Mutating a nanobody against a Dactylosporangium DUF503 protein

A glutamate projects from a helix of the target, a DUF503 domain-containing protein from Dactylosporangium, beside a strand that a binder can pair with backbone to backbone. Our binder is a nanobody, numbered sequentially along its chain. Every structure and binding effect here comes from computation rather than measurement.

Target: MYTGTAVFDLLLPDDSRSLKAKRSYVRPLIAYLRKFEVSVAEVGALDLTGRTEVGIAVVAAEAAHVREVLDTCERAVAGRPEFELLSVRRRLHGGDDE

Starting nanobody: QVQLQESGGGLVQAGDSLRLSCAASGRTLEDYFVGWFRQAPGKEREFVAGIRASGGITHYADFVKGRFTISRDNVKNTVYLQMNSLKPEDTAVYYCAANDSDEVSGYDTVFAYWGQGTQVTVSS

Predicted complex (target, then binder):
Amino acid sequence: MYTGTAVFDLLLPDDSRSLKAKRSYVRPLIAYLRKFEVSVAEVGALDLTGRTEVGIAVVAAEAAHVREVLDTCERAVAGRPEFELLSVRRRLHGGDDE
Amino acid sequence: QVQLQESGGGLVQAGDSLRLSCAASGRTLEDYFVGWFRQAPGKEREFVAGIRASGGITHYADFVKGRFTISRDNVKNTVYLQMNSLKPEDTAVYYCAANDSDEVSGYDTVFAYWGQGTQVTVSS
Repeated sequence: MYTGTAVFDLLLPDDSRSLKAKRSYVRPLIAYLRKFEVSVAEVGALDLTGRTEVGIAVVAAEAAHVREVLDTCERAVAGRPEFELLSVRRRLHGGDDE
Repeated sequence: QVQLQESGGGLVQAGDSLRLSCAASGRTLEDYFVGWFRQAPGKEREFVAGIRASGGITHYADFVKGRFTISRDNVKNTVYLQMNSLKPEDTAVYYCAANDSDEVSGYDTVFAYWGQGTQVTVSS
């Protein structure tokens, strides 16, 4: 069993000046990422209007499958014009549970 | 140990295109996250674009979306930045940088290897 996580550290547009405005940018991203069958949530910068950290997690039988899902999600985030990607922190865990 | 050499900078007019090259020696870049940064006089160095080794995934700063394209040629051990529709505010020294891993970051302090920079000047 393999698990993978990623945290996307994102800069929001300059007009994100309230938490309501921030949610209008972040909610569609979370909804879209959920389509790739990952667990997804905002996991950091919760009180900042100009930043967000969005986390995802996935489990699969094969490490290559986990990598493919994480790559798909990263491409989806990178393709969104409203976000500037500040960093991506990825982890892969598995094989040593046995 | 990797050494990075930028080339392709110059003086151009607004609306023009330039292609920057970052050639590596000593080691291949094929396993590393590679980025372009720029620094205008009196400003902090800022992330422009980056390309991941795994999957070839590209990342762009907000100000360059749609105008610049980063690419990688592992056979030539070279990373490129194609810059189209240049504006005077793109005037800066452009630096190539490599992380010591495939970890994605736009923070310059994460990058282990740096080129000397190449000047891009865009006149109106």

That glutamate is E74. The nanobody's CDR2 holds it through a salt bridge from R52 and a hydrogen bond from H59. In CDR3, V104 and G106 pair with the backbone of the target's strand at V88 and L86. Mutations are always in the nanobody, and each mutant is built on the incumbent, the best design so far.

Mutant 1. D102→E lengthens an acidic CDR3 residue that has no steady target contact. The change is predicted to render the binder less potent. No reliable pose emerges, so contacts cannot explain the loss.

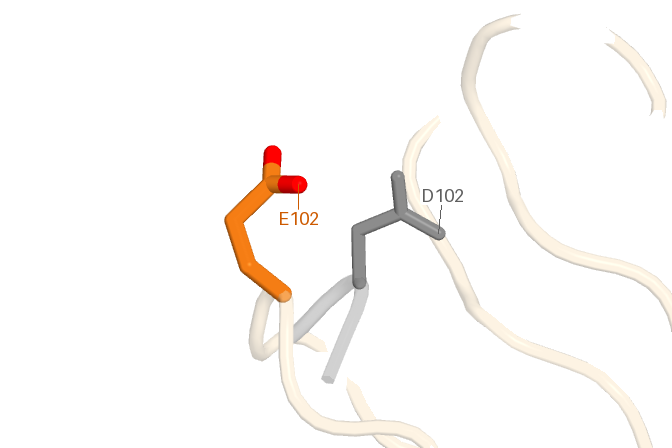
D102→E on the incumbent's pose, with no target residue near enough to draw; close-ups show old side chains in gray, new ones in orange and target residues in blue. Here and below, any dashes link polar atoms that lie close in one sampled model; the text follows the consensus of the predictions, so the two can differ.

Mutant 2. D100→R reverses the charge of another CDR3 residue with no lasting hold on the target. Taken alone, this variant may well bind less tightly than the incumbent, by prediction. Its placement is also uncertain, leaving the cause open.

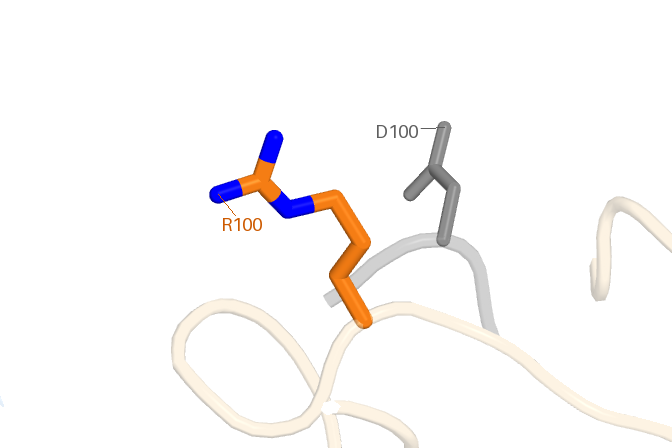
D100→R on the incumbent's pose, with no target residue in range.

Mutant 3. D102→E/E103→F/G106→R alters a residue with no steady contact, one that grazes target V88 and R89, and the glycine paired with target L86. My read of the prediction is a probable gain in affinity, and this becomes the incumbent. E102 forms a backbone hydrogen bond with target R90, while F103 lies against S87, V88 and R89. R106 keeps the L86 pairing, packs against E84 and L86, salt-bridges E84 and hydrogen-bonds to the L85 backbone. Longer pairing, aromatic cover and matched charge plausibly help, though no single mutation can take the credit.

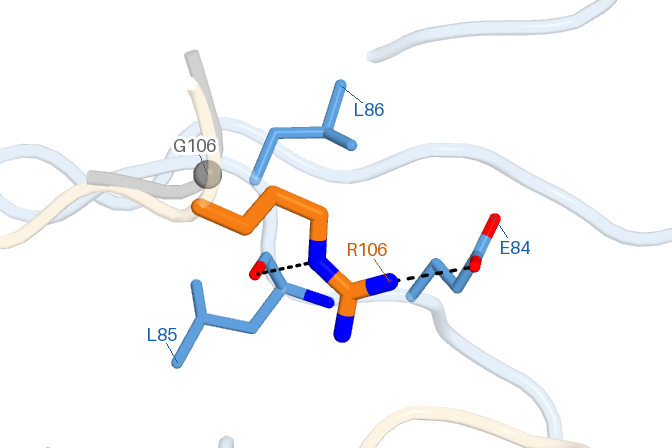
G106→R with target E84, L85 and L86.

Mutant 4. I57→N/Y107→V replaces the CDR2 isoleucine resting on target D71, E74 and R75, and a tyrosine that brushes target R51 and L86. What the pair does in the model is sharply reduce binding. N57 hydrogen-bonds to R75 and the D71 backbone, but V107 holds nothing steadily, and the nanobody's G55 loses its backbone bond to R75. The new polar bonds apparently cannot repay the lost contacts.

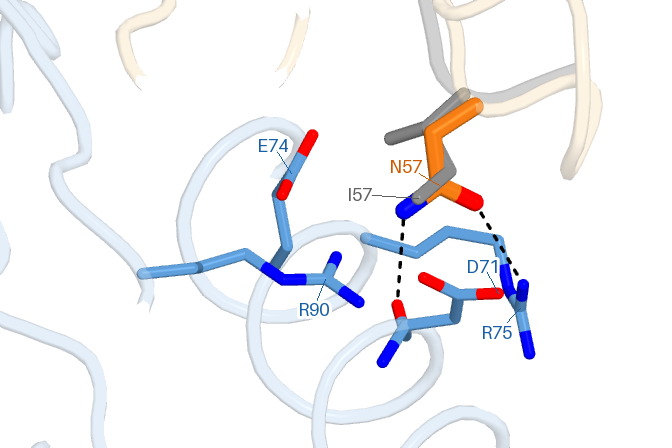
I57→N with target D71, E74, R75 and R90.

Mutant 5. F103→E/S105→T/R106→G removes the ring over target S87 to R89 and the arginine bridging E84, and branches a serine that skims L86 and S87. This renders the binder far less potent in the prediction, with no trustworthy pose. Giving up both large side chains along the strand is a likely cause.

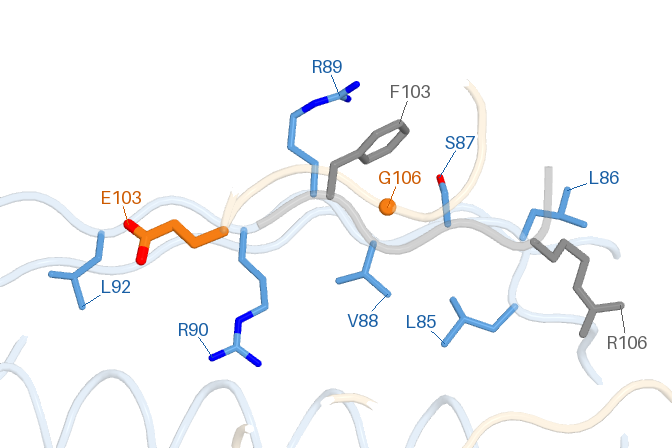
R106→G and F103→E on the incumbent's pose, with target L85 through R90 and L92.

Mutant 6. I57→N now changes only the residue lying on target D71, E74 and R75. Taken alone, it is expected to bind less tightly than the incumbent. N57 again hydrogen-bonds to D71 and R75, while G55 loses its bond to R75 and H59 leaves target A78 and L85. This charged helix seems to prefer nonpolar cover, perhaps over the carbon stems of its side chains. The steeper fall of mutant 4 suggests that Y107→V added a cost there.

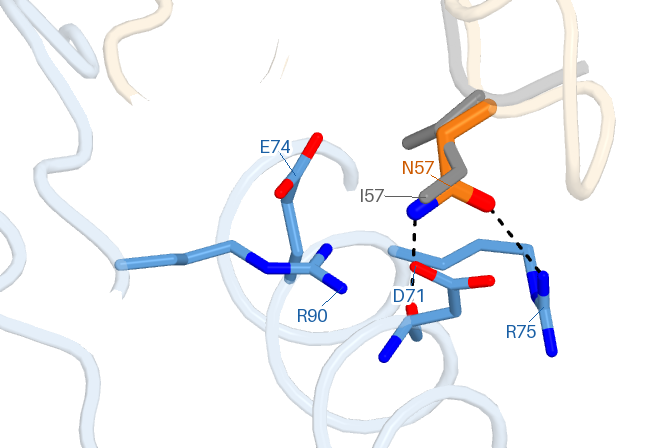
I57→N with target D71, E74, R75 and R90.

Mutant 7. R52→Y/F103→L/S105→N changes the arginine that bridges target E74 and leans on R90, the ring over S87 to R89, and the serine near L86 and S87. My read is a large loss in predicted affinity. The complex has no dependable pose. Tyrosine cannot supply the salt bridge, but either of the other mutations could also be responsible.

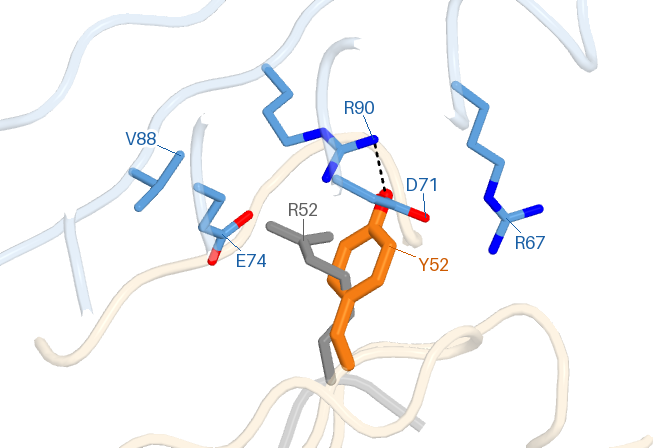
R52→Y with target R67, D71, E74, V88 and R90.

Mutant 8. I57→T/F103→T/R106→G shrinks the residues touching the target's helix, its S87 to R89 stretch and its E84 to L86 stretch. The computed effect is to reduce binding greatly. The nanobody finds no convincing placement, probably because so much contact surface goes at once.

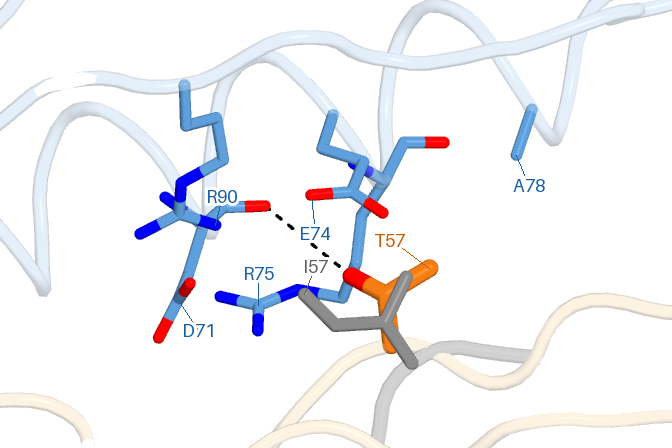
I57→T with target D71, E74, R75, A78 and R90.

Mutant 9. G55→Q/I57→Y enlarges the glycine whose backbone bonds to target R75 and the isoleucine on D71, E74 and R75. These changes are predicted to render the binder much less potent. Crowding against the helix is possible, but without a reliable pose that remains a guess.

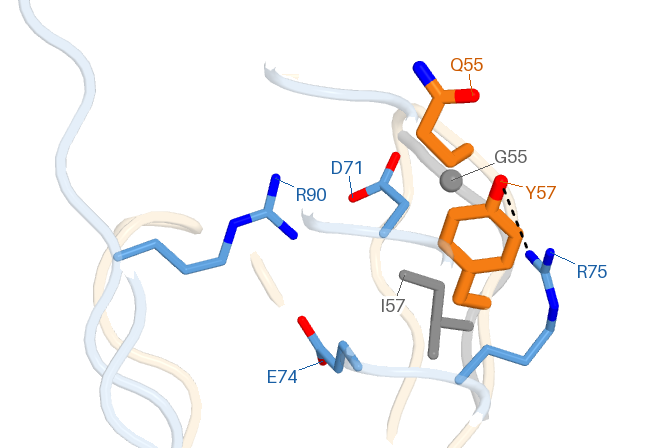
I57→Y and G55→Q with target D71, E74, R75 and R90.

Mutant 10. E102→Y/Y107→F changes the residue paired with target R90 and takes the hydroxyl off the ring that brushes R51 and L86. The model suggests this variant may well bind more tightly, and it becomes the incumbent. Y102 keeps the backbone bond, and F107 settles against L86, although V104 stops packing on target V88. A nonpolar ring suits leucine, which may explain the gain, but neither mutation is tested separately.

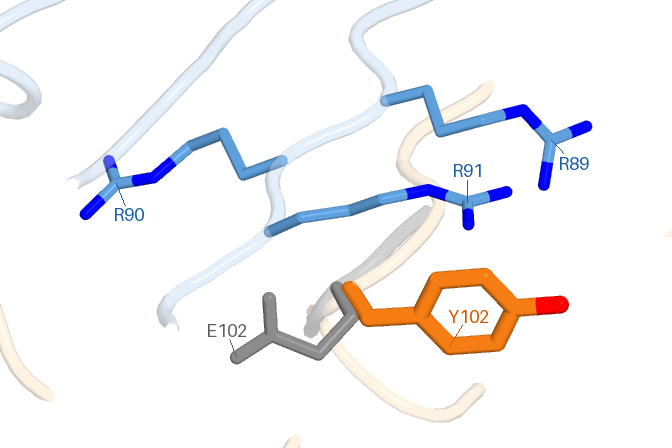
E102→Y with target R89, R90 and R91.

Mutant 11. Y102→A/R106→M trims the residue paired with target R90 and replaces the arginine that bridges E84 and contacts L85 and L86. I read the prediction as a probable loss in affinity. Both positions retain their backbone pairing, and M106 still packs against L86. The salt bridge and the bond to L85 disappear, suggesting that a long nonpolar chain does only part of arginine's job.

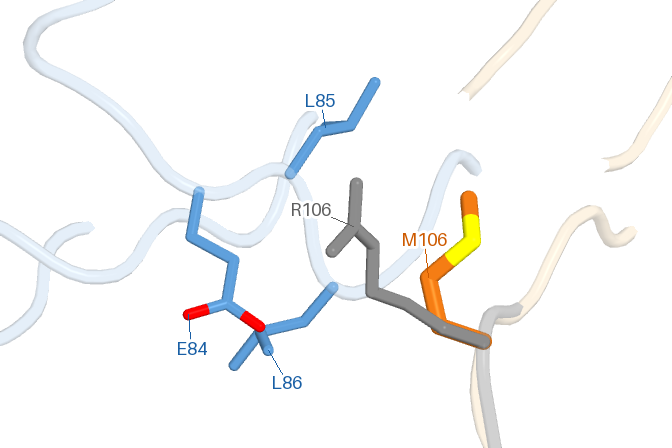
R106→M with target E84, L85 and L86.

Mutant 12. F103→Y/S105→N adds a hydroxyl to the ring on target S87 and R89 and enlarges the serine beside L86 and S87. What this does to predicted binding is reduce it steeply. No credible pose results. Both additions are modest, so room along the strand may be limited.

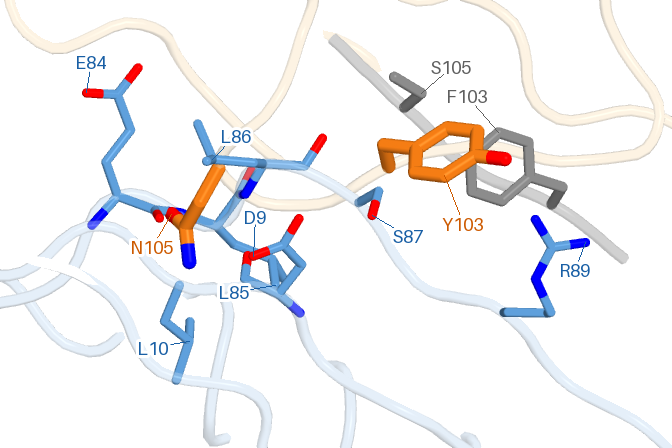
F103→Y and S105→N on the incumbent's pose, with target D9, L10, E84 through S87 and R89.

Mutant 13. G55→S adds a small side chain to the CDR2 residue whose backbone bonds to target R75. It renders the binder more potent in the model and is carried forward. S55 only grazes D71 and R75, and the bond is no longer seen, so contacts do not explain the gain. Serine might steady the loop, being less flexible than glycine.

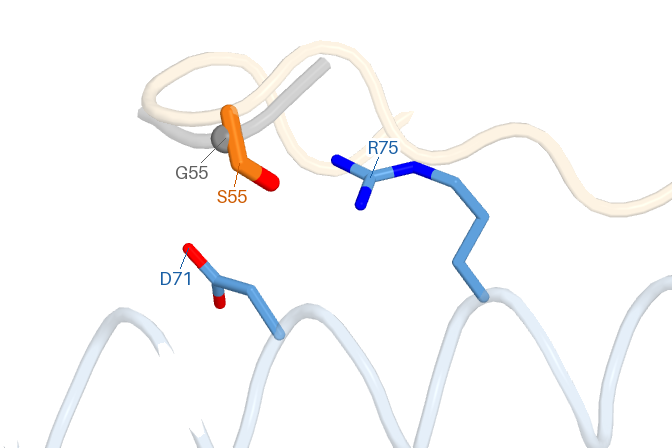
G55→S with target D71 and R75.

Mutant 14. S105→E puts an acid in place of the serine that skims target L86 and S87. Taken alone, this variant is predicted to bind far less tightly. E105 merely brushes target R89, while Y102 loses its backbone bond to R90 and F103 leaves S87. A larger residue here seems to unsettle its neighbors on the strand, even though serine itself touches little.

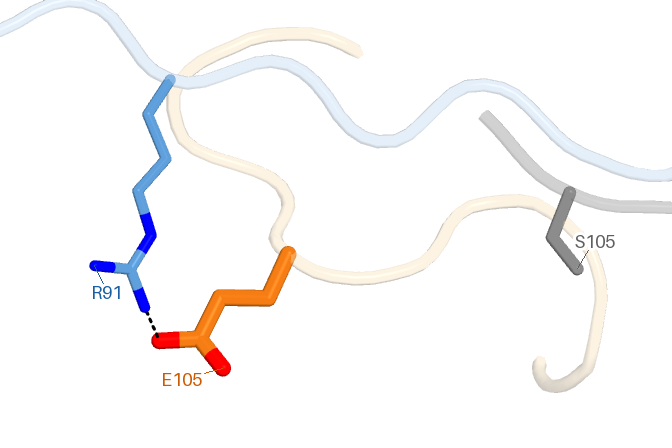
S105→E with target R91, the incumbent overlaid on the mutant's pose.

Mutant 15. D100→R/Y102→E reverses a charge that has no steady contact and restores glutamate at the position paired with target R90. My read is a probable gain in modelled affinity, making this the incumbent. R100 still has no stable partner and E102 keeps the same backbone bond, so the contacts offer no explanation. D100→R fared worse in mutant 2, which suggests its effect depends on the surrounding sequence.

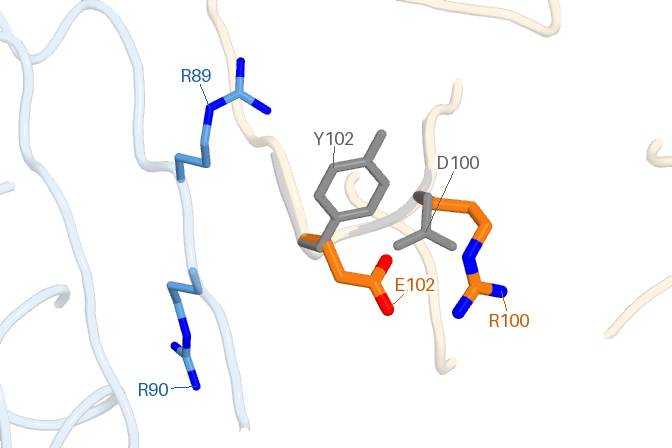
Y102→E and D100→R with target R89 and R90.

Mutant 16. R106→A/F107→L shortens the arginine gripping target E84 to L86 and replaces the ring against L86. The expected effect is to reduce binding. A106 scarcely reaches L86, and L107 has no steady contact. New hydrogen bonds from S55 to target R75 and from S105 to L86 apparently fail to make up for the lost salt bridge and packing.

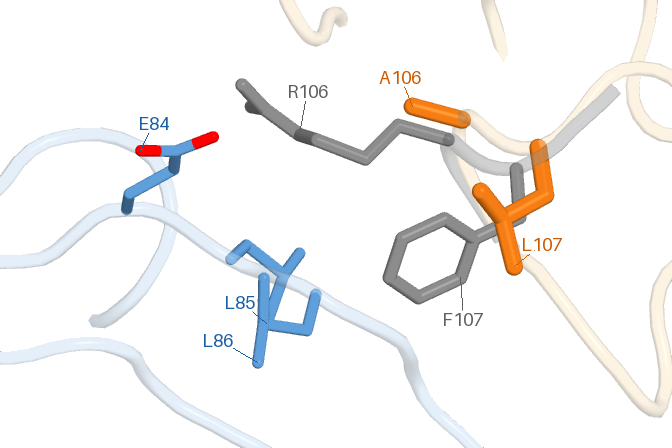
R106→A and F107→L with target E84, L85 and L86.

Mutant 17. F103→R/S105→Y replaces the ring on target S87 and R89 and the serine near L86 and S87. The pair is computed to render the binder far less potent. Y105 packs against L85 and S87, but R103 only grazes V88, H59 leaves L85, and R106 stops packing against E84. Tyrosine may gain its contacts at its neighbors' expense, and arginine is a poor charge match for target R89.

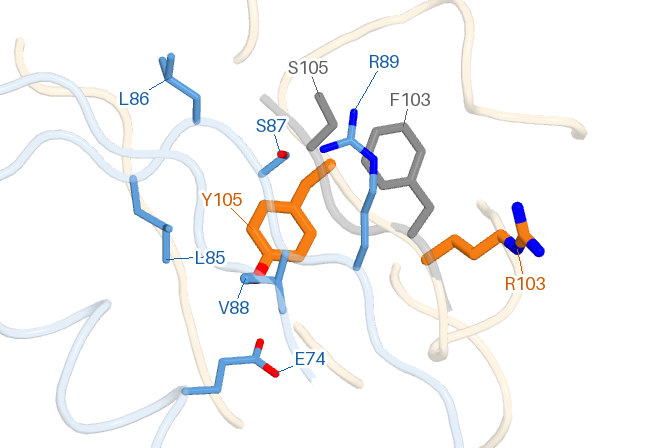
S105→Y and F103→R with target E74 and L85 through R89.

Mutant 18. R106→G/T109→G strips the side chains from the partner of target E84 to L86 and from a threonine with no steady contact. By prediction, this variant may well bind much less tightly. G106 barely reaches L86, G109 holds nothing, and F103 slips off S87. Beyond the lost salt bridge, two glycines may leave CDR3 too flexible.

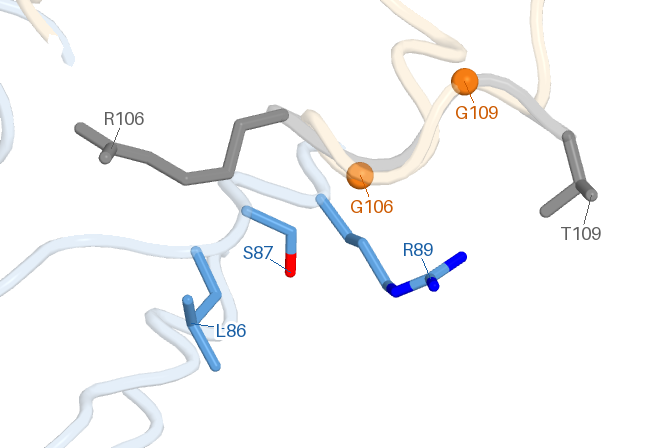
R106→G and T109→G with target L86, S87 and R89, the incumbent overlaid on the mutant's pose.

Mutant 19. I57→R/F103→R/R106→K changes the residues on the target's helix, on S87 and R89, and on E84 to L86. I read this as a large loss in computed affinity, and the pose is unresolved. Lysine preserves the charge at 106, but the new arginines replace nonpolar packing near target R75 and R89, where they could be repelled.

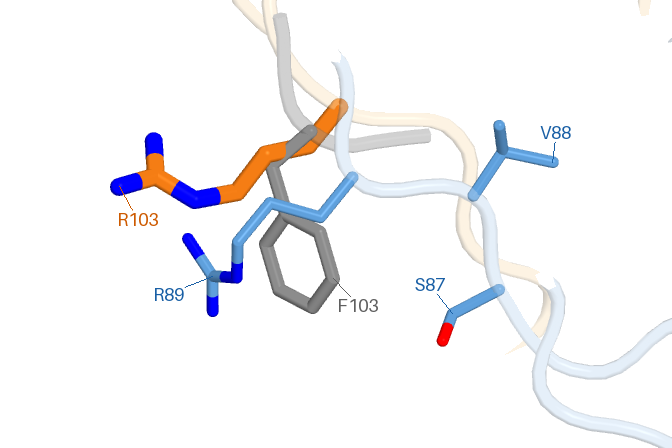
F103→R on the incumbent's pose, with target S87, V88 and R89.

The best design is mutant 15, which carries G55→S/D100→R/D102→E/E103→F/G106→R/Y107→F relative to the start. It is predicted to bind far better than the starting nanobody, with a confidently modelled interface.

Final nanobody: QVQLQESGGGLVQAGDSLRLSCAASGRTLEDYFVGWFRQAPGKEREFVAGIRASSGITHYADFVKGRFTISRDNVKNTVYLQMNSLKPEDTAVYYCAANRSEFVSRFDTVFAYWGQGTQVTVSS

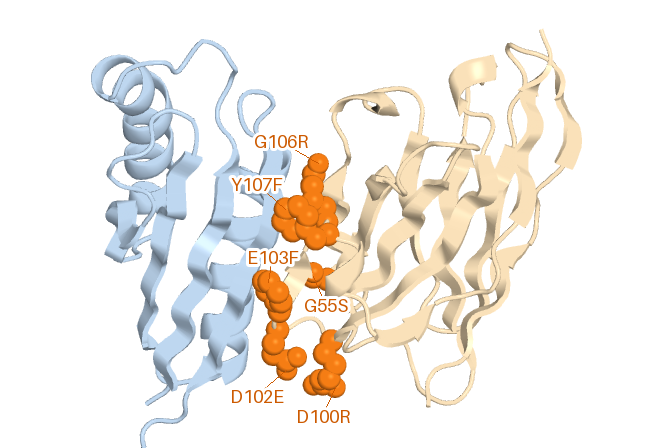
The final complex, with the target pale blue, the nanobody pale orange and side chains that differ from the start as orange spheres.

The predictions favor a binder that holds both the helix and the strand. On the helix, they favor a positive R52 and a hydrogen-bonding H59 at target E74, with a nonpolar I57 across D71, E74 and R75. Along the strand, the backbones of binder residues 102, 104 and 106 pair with target R90, V88 and L86, and position 102 keeps its bond with quite different side chains. The favored designs also place phenylalanine at 103 over target S87 and R89, arginine at 106 to reach E84, and phenylalanine at 107 against L86, although these choices were only tested alongside other mutations.

Small serines are favored at 55 and 105. The predictions argue against enlarging 105, trading the packing at 57 for hydrogen bonds, removing the ring at 103 or 107, or giving up the arginine at 106.